Designing a nanobody against a SnoaL-like protein

A helical tyrosine stands out in the binding site of this SnoaL-like domain-containing protein from Bacillales: among many nonpolar side chains, it offers a hydrogen bond to the backbone of the starting nanobody's CDR3 loop. All structures here are computer models, and the effects on binding are predicted from them, not measured.

Target sequence: MVSKEIRDIIENYLEAYNSFETERMVELLDSDIKFRNISNGETTTETRGIQAFRELAEQSSTMFSSRRQTITDYSVINDKVEVGIDYEGILAVDFPNGLKSGDKLQLKGKTTFKINEGKISLIEDYS

Starting nanobody: EVQLVESGGGLVQPGRSLTLSCAASGFTVSTHYVGWYRQAPGKQRELVALIKGDRINYADSVKGRFTISRDNAKNSIYLQMNSLRPEDTALYYCAKVSITIGLYVTLRPDYWGQGTQVTVSS

Structure prediction before any mutation:
């Protein structure tokens, strides 16, 4: 069972993401935050520390005119919290593979979080 | 195991039509980005059409001439190619496109079929 304190931290992080508020996302992070993107079982991108995270988050936010991650479920796997995510977004830019500004994306994925002493220390986006 | 098998290519005269088919297994086409790419001799692969759910995207060079469609019961996608031109000559590939979400966002063709040749000549 995921504690209310941990659920609140995760929900605040996603609310800041949905609102394009990068600094509010950063305020929830441990100074040694690790981020990993995992696609088909492989780590495709990894960052460490607040500055690298902020740069990636700011770059990502420019790609969308709207975005929303909605929590579908919580579970605990070892020392991590796994969160099911329904993702919805509208592109603000053209992508190299032929998707264009104004196109909608709808995906299902999951994100794992590790929380140490009220701060997020690990984020892994799975898709 | 993800597999994509294209069929329907051939030699046709300019102005004629062809329909390409792609049968997919190992995933459900209706819930993923799936599409057609083509590679002309000496060129890089390029997107032709992409479909997920009700969303469809076309390359500008084929808009109004090509139509992508999906048959969920057969787990297949199709490309109806009308008013074919010599510059449409290429090896046509079906692809499953993976999209990552969250902080890192990319769209990447991950799985390809072997391709089906379309040749448009007099």

That tyrosine is target Y17. Numbering runs sequentially along each chain, without an antibody scheme. All substitutions are in the binder, as is any residue not marked as the target's. Each design is built on and compared with the best design so far, initially the starting nanobody.

What does Y33Q/G102I/L103W do? Y33 in CDR1 rests on target L107. In CDR3, the G102 backbone hydrogen-bonds to target Y17, while L103 sits against target F35, F53, L56 and A57 and bonds through its backbone to target S60 and D125.

Result: This design is expected to be a much weaker binder, and it has no reliable pose. The larger side chains at 102 and 103 may crowd the site, though no single substitution can be blamed.

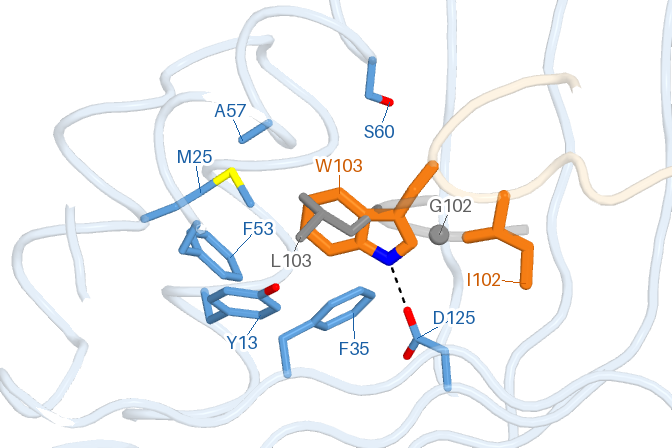
L103W and G102I near target F35, F53 and D125, with old side chains gray, new ones orange and target residues blue. Only one of the repeated predictions is pictured each time, with dashes for its possible hydrogen bonds; some don't hold up in repeat predictions, and the text doesn't count them.

How does L50F/Y104W fare? L50 in CDR2 has no consistent target contact, and Y104 in CDR3 lies against target F35, N37 and T45.

Result: A weaker binder is expected. Its placement is uncertain, so a poor fit of the bulkier tryptophan against the target's strands is only a possibility.

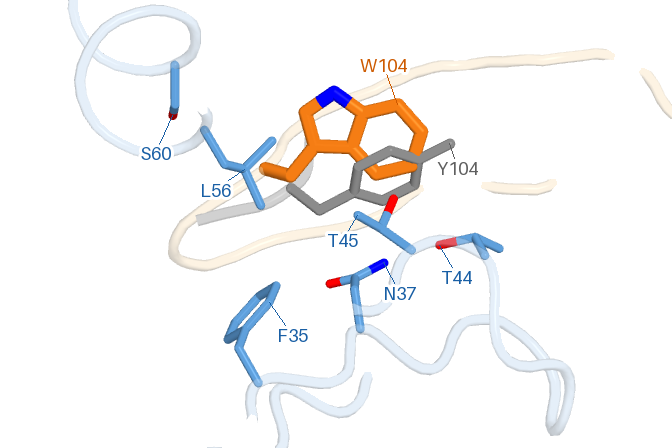
Y104W beside target F35, N37 and T45.

What about Y104F/Y111I? It removes the hydroxyl from the ring touching target F35, N37 and T45, and replaces a CDR3 tyrosine with no regular partner.

Result: The design is expected to bind more weakly, with no dependable pose. The hydroxyl might matter, or Y111 might support the loop's shape.

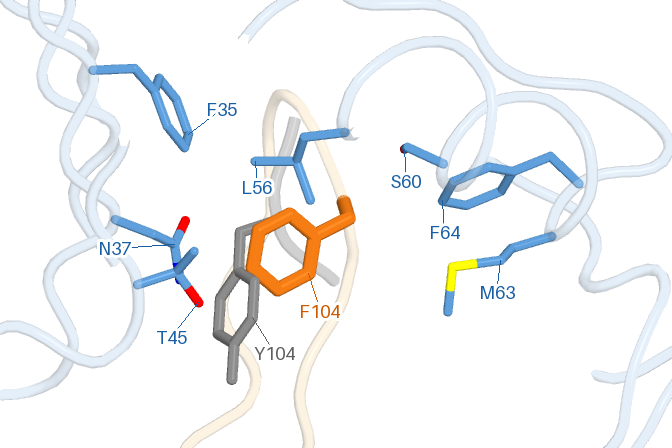
Y104F with target F35, N37, T45 and S60.

What follows from L50K/N57D/Y104H? Charges replace two CDR2 residues without lasting target contacts, and histidine replaces the tyrosine on target F35, N37 and T45.

Result: The expectation is a weaker binder. No clear pose emerges, and the effect of the charges cannot be separated from that of the histidine.

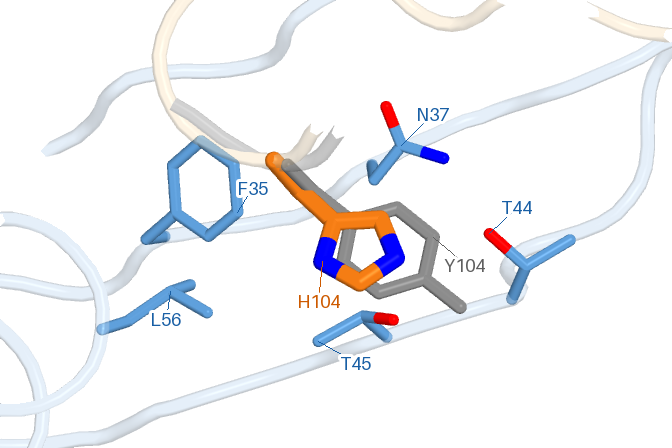
Y104H alongside target F35, N37 and T45.

How does Y104L/R108Y compare? Y104 meets target F35, N37 and T45, whereas R108 in CDR3 only grazes target N97.

Result: This pair is expected to make a weaker binder. Leucine may cover the strands less well than a flat ring, but there is no trustworthy pose to confirm it.

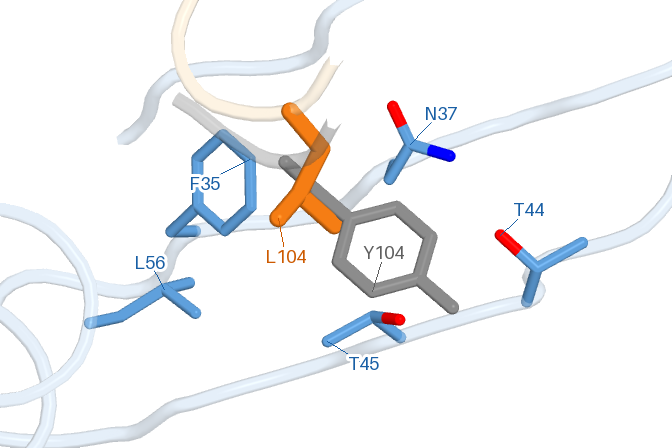
Y104L near target F35, N37 and T45.

What happens with G102D/V105I/Y111T, all in CDR3? G102 bonds to target Y17, V105 leans on target F64, and Y111 has no persistent contact.

Result: Weaker binding is expected, and the pose is unresolved. Giving position 102 a side chain is one plausible cause.

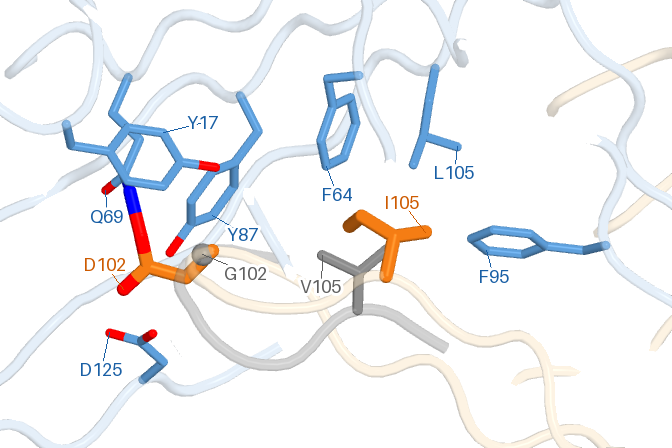
G102D and V105I among target Y17, F64, Y87 and D125.

What does L103Y do alone? The leucine occupies the nonpolar patch formed by target F35, F53, L56 and A57.

Result: The tyrosine variant is expected to be a weaker binder. It cannot be placed with confidence, but the patch probably suits a compact aliphatic group better than a longer ring with a polar tip.

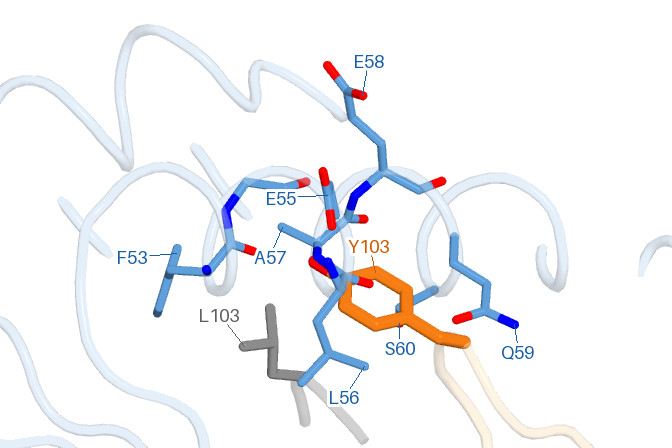
L103Y laid onto the earlier design's pose, near target F53, L56, A57 and S60.

What comes of R55T/Y104H/L107Y? R55 in CDR2 brushes target Q106, and Y104 contacts target F35, N37 and T45. Binder L107 in CDR3 rests on target F95, N97 and L99, with a backbone hydrogen bond to that asparagine.

Result: This is expected to be a stronger binder and becomes the best design so far. T55 still only brushes target Q106. H104 touches target L56 and S60, hydrogen-bonds to that serine, and bonds through its backbone to target N37. Y107 lies on target F95 and L99 and bonds to the backbone of target N97. T100 also gains a bond to target N37 and contact with target S39. Tyrosine plausibly suits a target loop offering both nonpolar surface and backbone partners, but the credit belongs to the set.

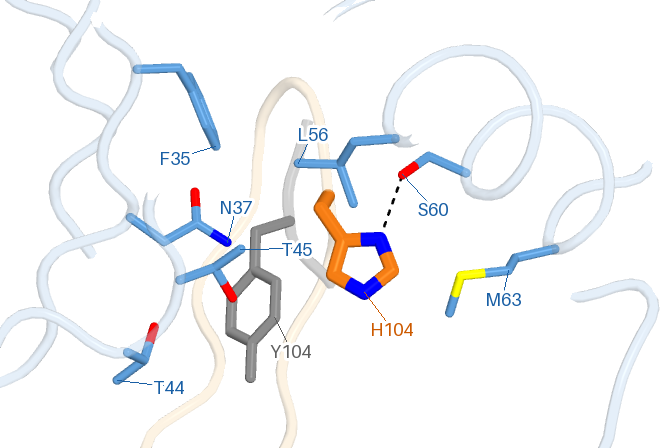
Y104H with target N37, L56 and S60.

What is the effect of Y33L/T55E? Y33 sits on target L107, and T55 lightly touches target Q106.

Result: A weaker binder is expected. L33 has no stable contact, and H104 loses its backbone bond to target N37. E55 reaches target K104 and framework Y37 bonds to the backbone of target N97, but these gains apparently do not offset the losses.

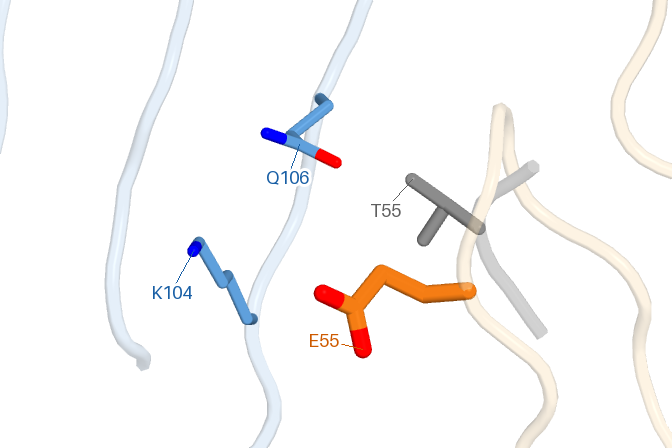
T55E beside target K104 and Q106.

What does G102D do by itself? The glycine backbone hydrogen-bonds to target Y17.

Result: This single substitution is expected to give a much weaker binder, with no credible pose. Aspartate may lack room, restrict the loop's turn or be repelled by nearby target D125.

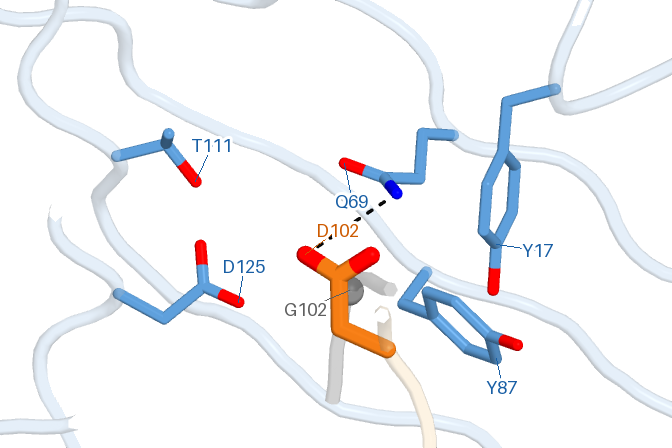
G102D near target Y17, Q69, Y87 and D125.

How does Y33I/T100V/R108N turn out? Y33 contacts target L107, and R108 skims target T44. T100 in CDR3 hydrogen-bonds to target N37 and touches target S39 and S127.

Result: Much weaker binding is expected, and the geometry is uncertain. Valine resembles threonine in shape but lacks its hydroxyl, which may matter among these polar neighbours. Losing the Y33 ring could also contribute.

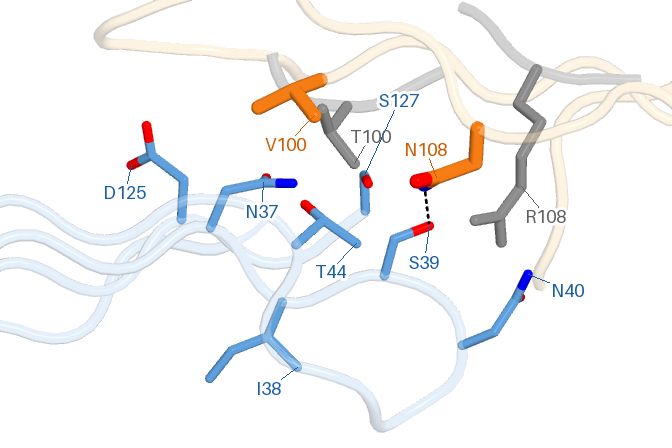
T100V and R108N with target N37, S39, T44 and S127.

What about L103D/Y107A/D110E? L103 sits against target F35, F53, L56 and A57, and Y107 engages target F95, N97 and L99. D110 in CDR3 has no steady partner.

Result: The design is expected to be a far weaker binder and has no convincing pose. A charge in the nonpolar patch and the removal of the ring at 107 are both likely costs.

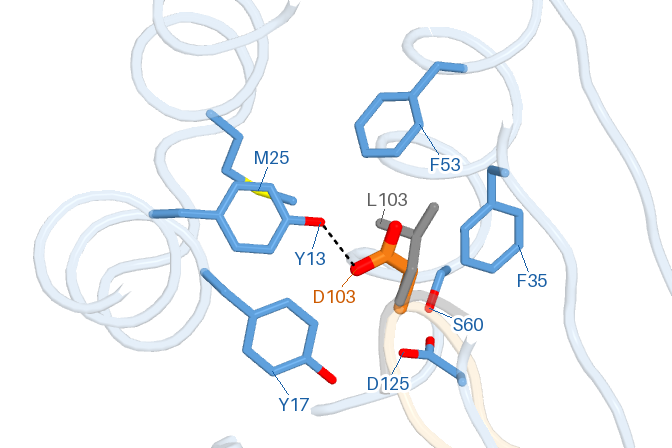
L103D among target Y13, M25, F35 and F53.

What does S98N change? This CDR3 serine makes only glancing contact with target S39 and N40.

Result: A much stronger binder is expected, and S98N is carried forward. N98 hydrogen-bonds to target S39, suggesting that the longer amide spans a gap that serine cannot.

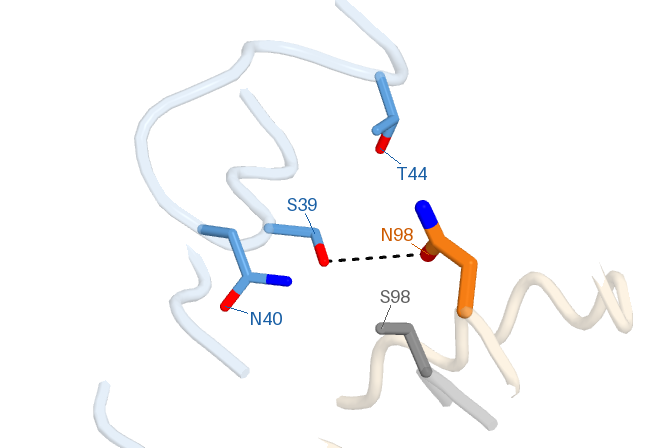
S98N beside target S39, N40 and T44.

How does T55F/T100S fare? In the best design so far, T55 rests on target L107, while T100 bonds to target N37 and lies against it and target S127.

Result: This pair is expected to make a much weaker binder. F55 contacts target Q106 instead, and S100 only skims target N37, S39 and S127. H104 gains contact with target T45 but loses its bond to target S60, and N57 loses its bond to the backbone of target Q106. The bulky phenylalanine may displace CDR2, though its effect is not isolated.

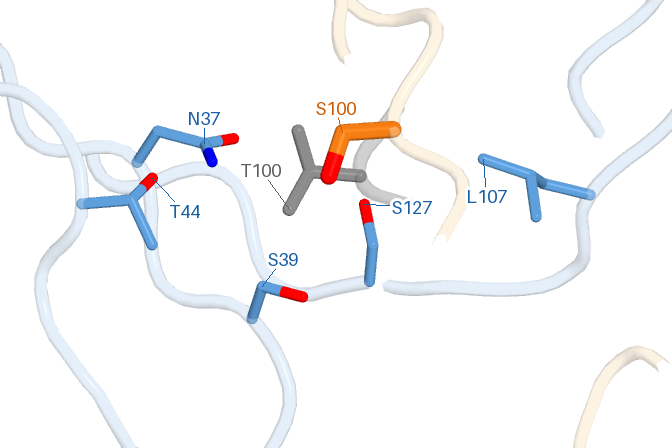
T100S near target N37, S39 and S127.

What happens with T100S/H104Y? T100 bonds to target N37 and touches target S127. H104 contacts target L56, S60 and M63, with hydrogen bonds to target N37 and S60.

Result: Expected to be a stronger binder, this becomes the best design so far. S100 makes little contact, but Y104 spreads over target F35, N37, T45 and L56. I101 gains target L105, and V105 gains target S60 and M63. Broader packing may outweigh the lost hydrogen bonds. Since serine is tolerated here, T55F looks the likelier problem in the preceding design.

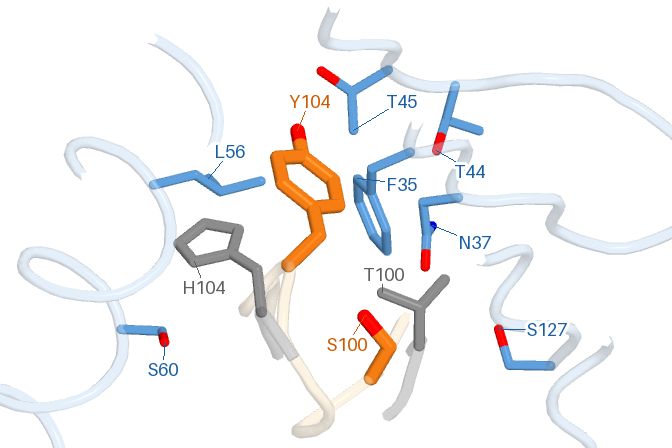
H104Y and T100S with target F35, N37, T45, L56 and S127.

What does Y33F/G102A/Y104L bring? Y33 touches target L107, G102 bonds to target Y17, and Y104 covers target F35, N37, T45 and L56.

Result: The expectation is a much weaker binder. F33 keeps its contact, and A102 keeps its bond while adding one to target S60 and touching target D125. L104 reaches only target F35 and N37. Framework L47 trades its backbone bond to target G98 for simple contact, I99 leaves target L107, and P109 leaves target N97. Reduced coverage at 104 and a shift of the loop may both contribute.

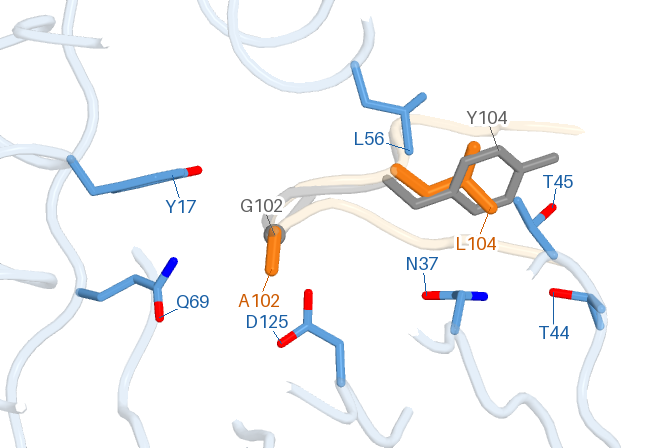
Y104L and G102A near target Y17, N37, T45 and D125.

How does I101L/Y104S/Y107F compare? I101 in CDR3 nestles among target F64, Y87, L105 and L107, with a backbone bond to target Y17. Y104 covers target F35, N37, T45 and L56. Y107 rests on target F95, N97 and L99 and bonds to that asparagine's backbone.

Result: This design is expected to bind much more weakly. L101 keeps the same partners, S104 bonds to target T45 but loses target L56, and F107 keeps its packing without the hydrogen bond. Framework Y37 and W112 lose contact with target G98 and N97, respectively. New backbone bonds from I99 to target S127 and G102 to target S60 seemingly cannot make up for a looser hold on the target loop and the missing ring at 104.

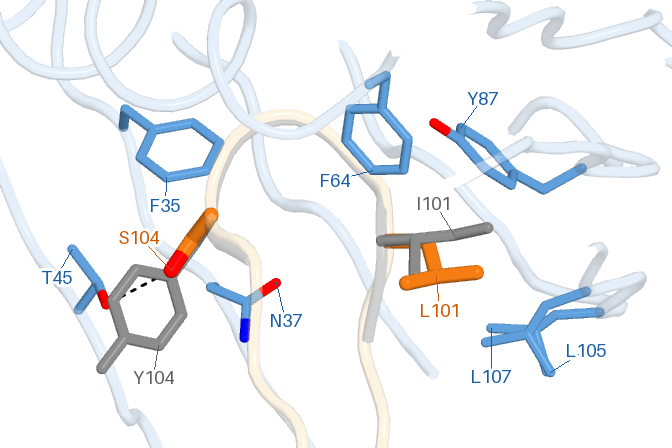
I101L and Y104S among target F35, T45, F64 and Y87.

What does I101K do? The isoleucine lies among target F64, Y87, L105 and L107, its backbone bonded to target Y17.

Result: A weaker binder is expected. K101 touches target Y87, L107 and G109, leaving target F64 and L105, and its backbone bonds to target S127 instead. V105 also loses contact with target S60. A flexible, charged side chain probably fills this nonpolar space less well.

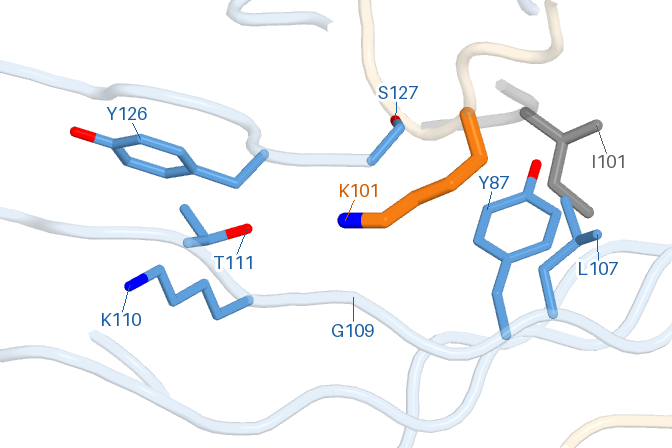
I101K beside target Y87, L107, G109 and S127.

The best design overall carries R55T/S98N/T100S/L107Y, with position 104 back to tyrosine. It has a confidently modelled interface and is expected to be a much stronger binder than the starting nanobody.

Final sequence: EVQLVESGGGLVQPGRSLTLSCAASGFTVSTHYVGWYRQAPGKQRELVALIKGDTINYADSVKGRFTISRDNAKNSIYLQMNSLRPEDTALYYCAKVNISIGLYVTYRPDYWGQGTQVTVSS

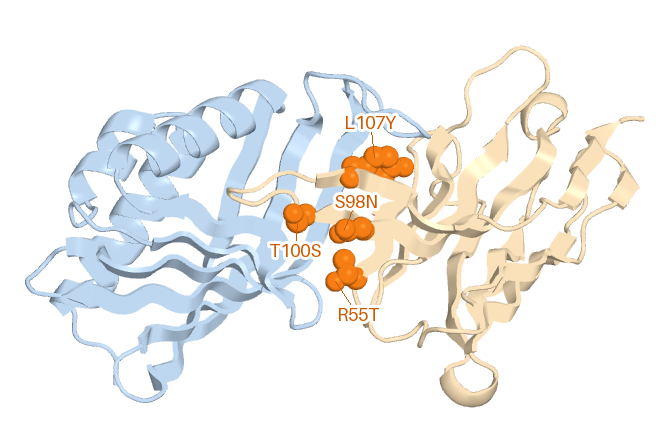
The whole final complex, with the target pale blue, the binder pale orange and the side chains that differ from the start as orange spheres.

What does this target want from a binder? The predictions favor an interface carried by CDR3, with branched, nonpolar side chains at its centre: I101 against target F64, Y87, L105 and L107, L103 against target F35, F53, L56 and A57, and V105 against target M63, F64 and F95. Glycine is preferred at 102, where the backbone meets target Y17. Tyrosine suits 104, although histidine also appears in an improved design, and tyrosine at 107 offers both a ring and a hydrogen bond to the loop around target N97. Asparagine at 98 gives the clearest isolated gain, even though its bond to target S39 is not among the final design's main contacts.

Outside CDR3, the predictions favor keeping Y33 and a small residue such as T55 on target L107, N57 on target Q106, and the framework against target N97 and G98. They argue against charge at 101 to 103 and large rings at 103. On the less direct evidence of combined substitutions, they also argue against bulk at 55 and against removing the rings at 33, 104 or 107.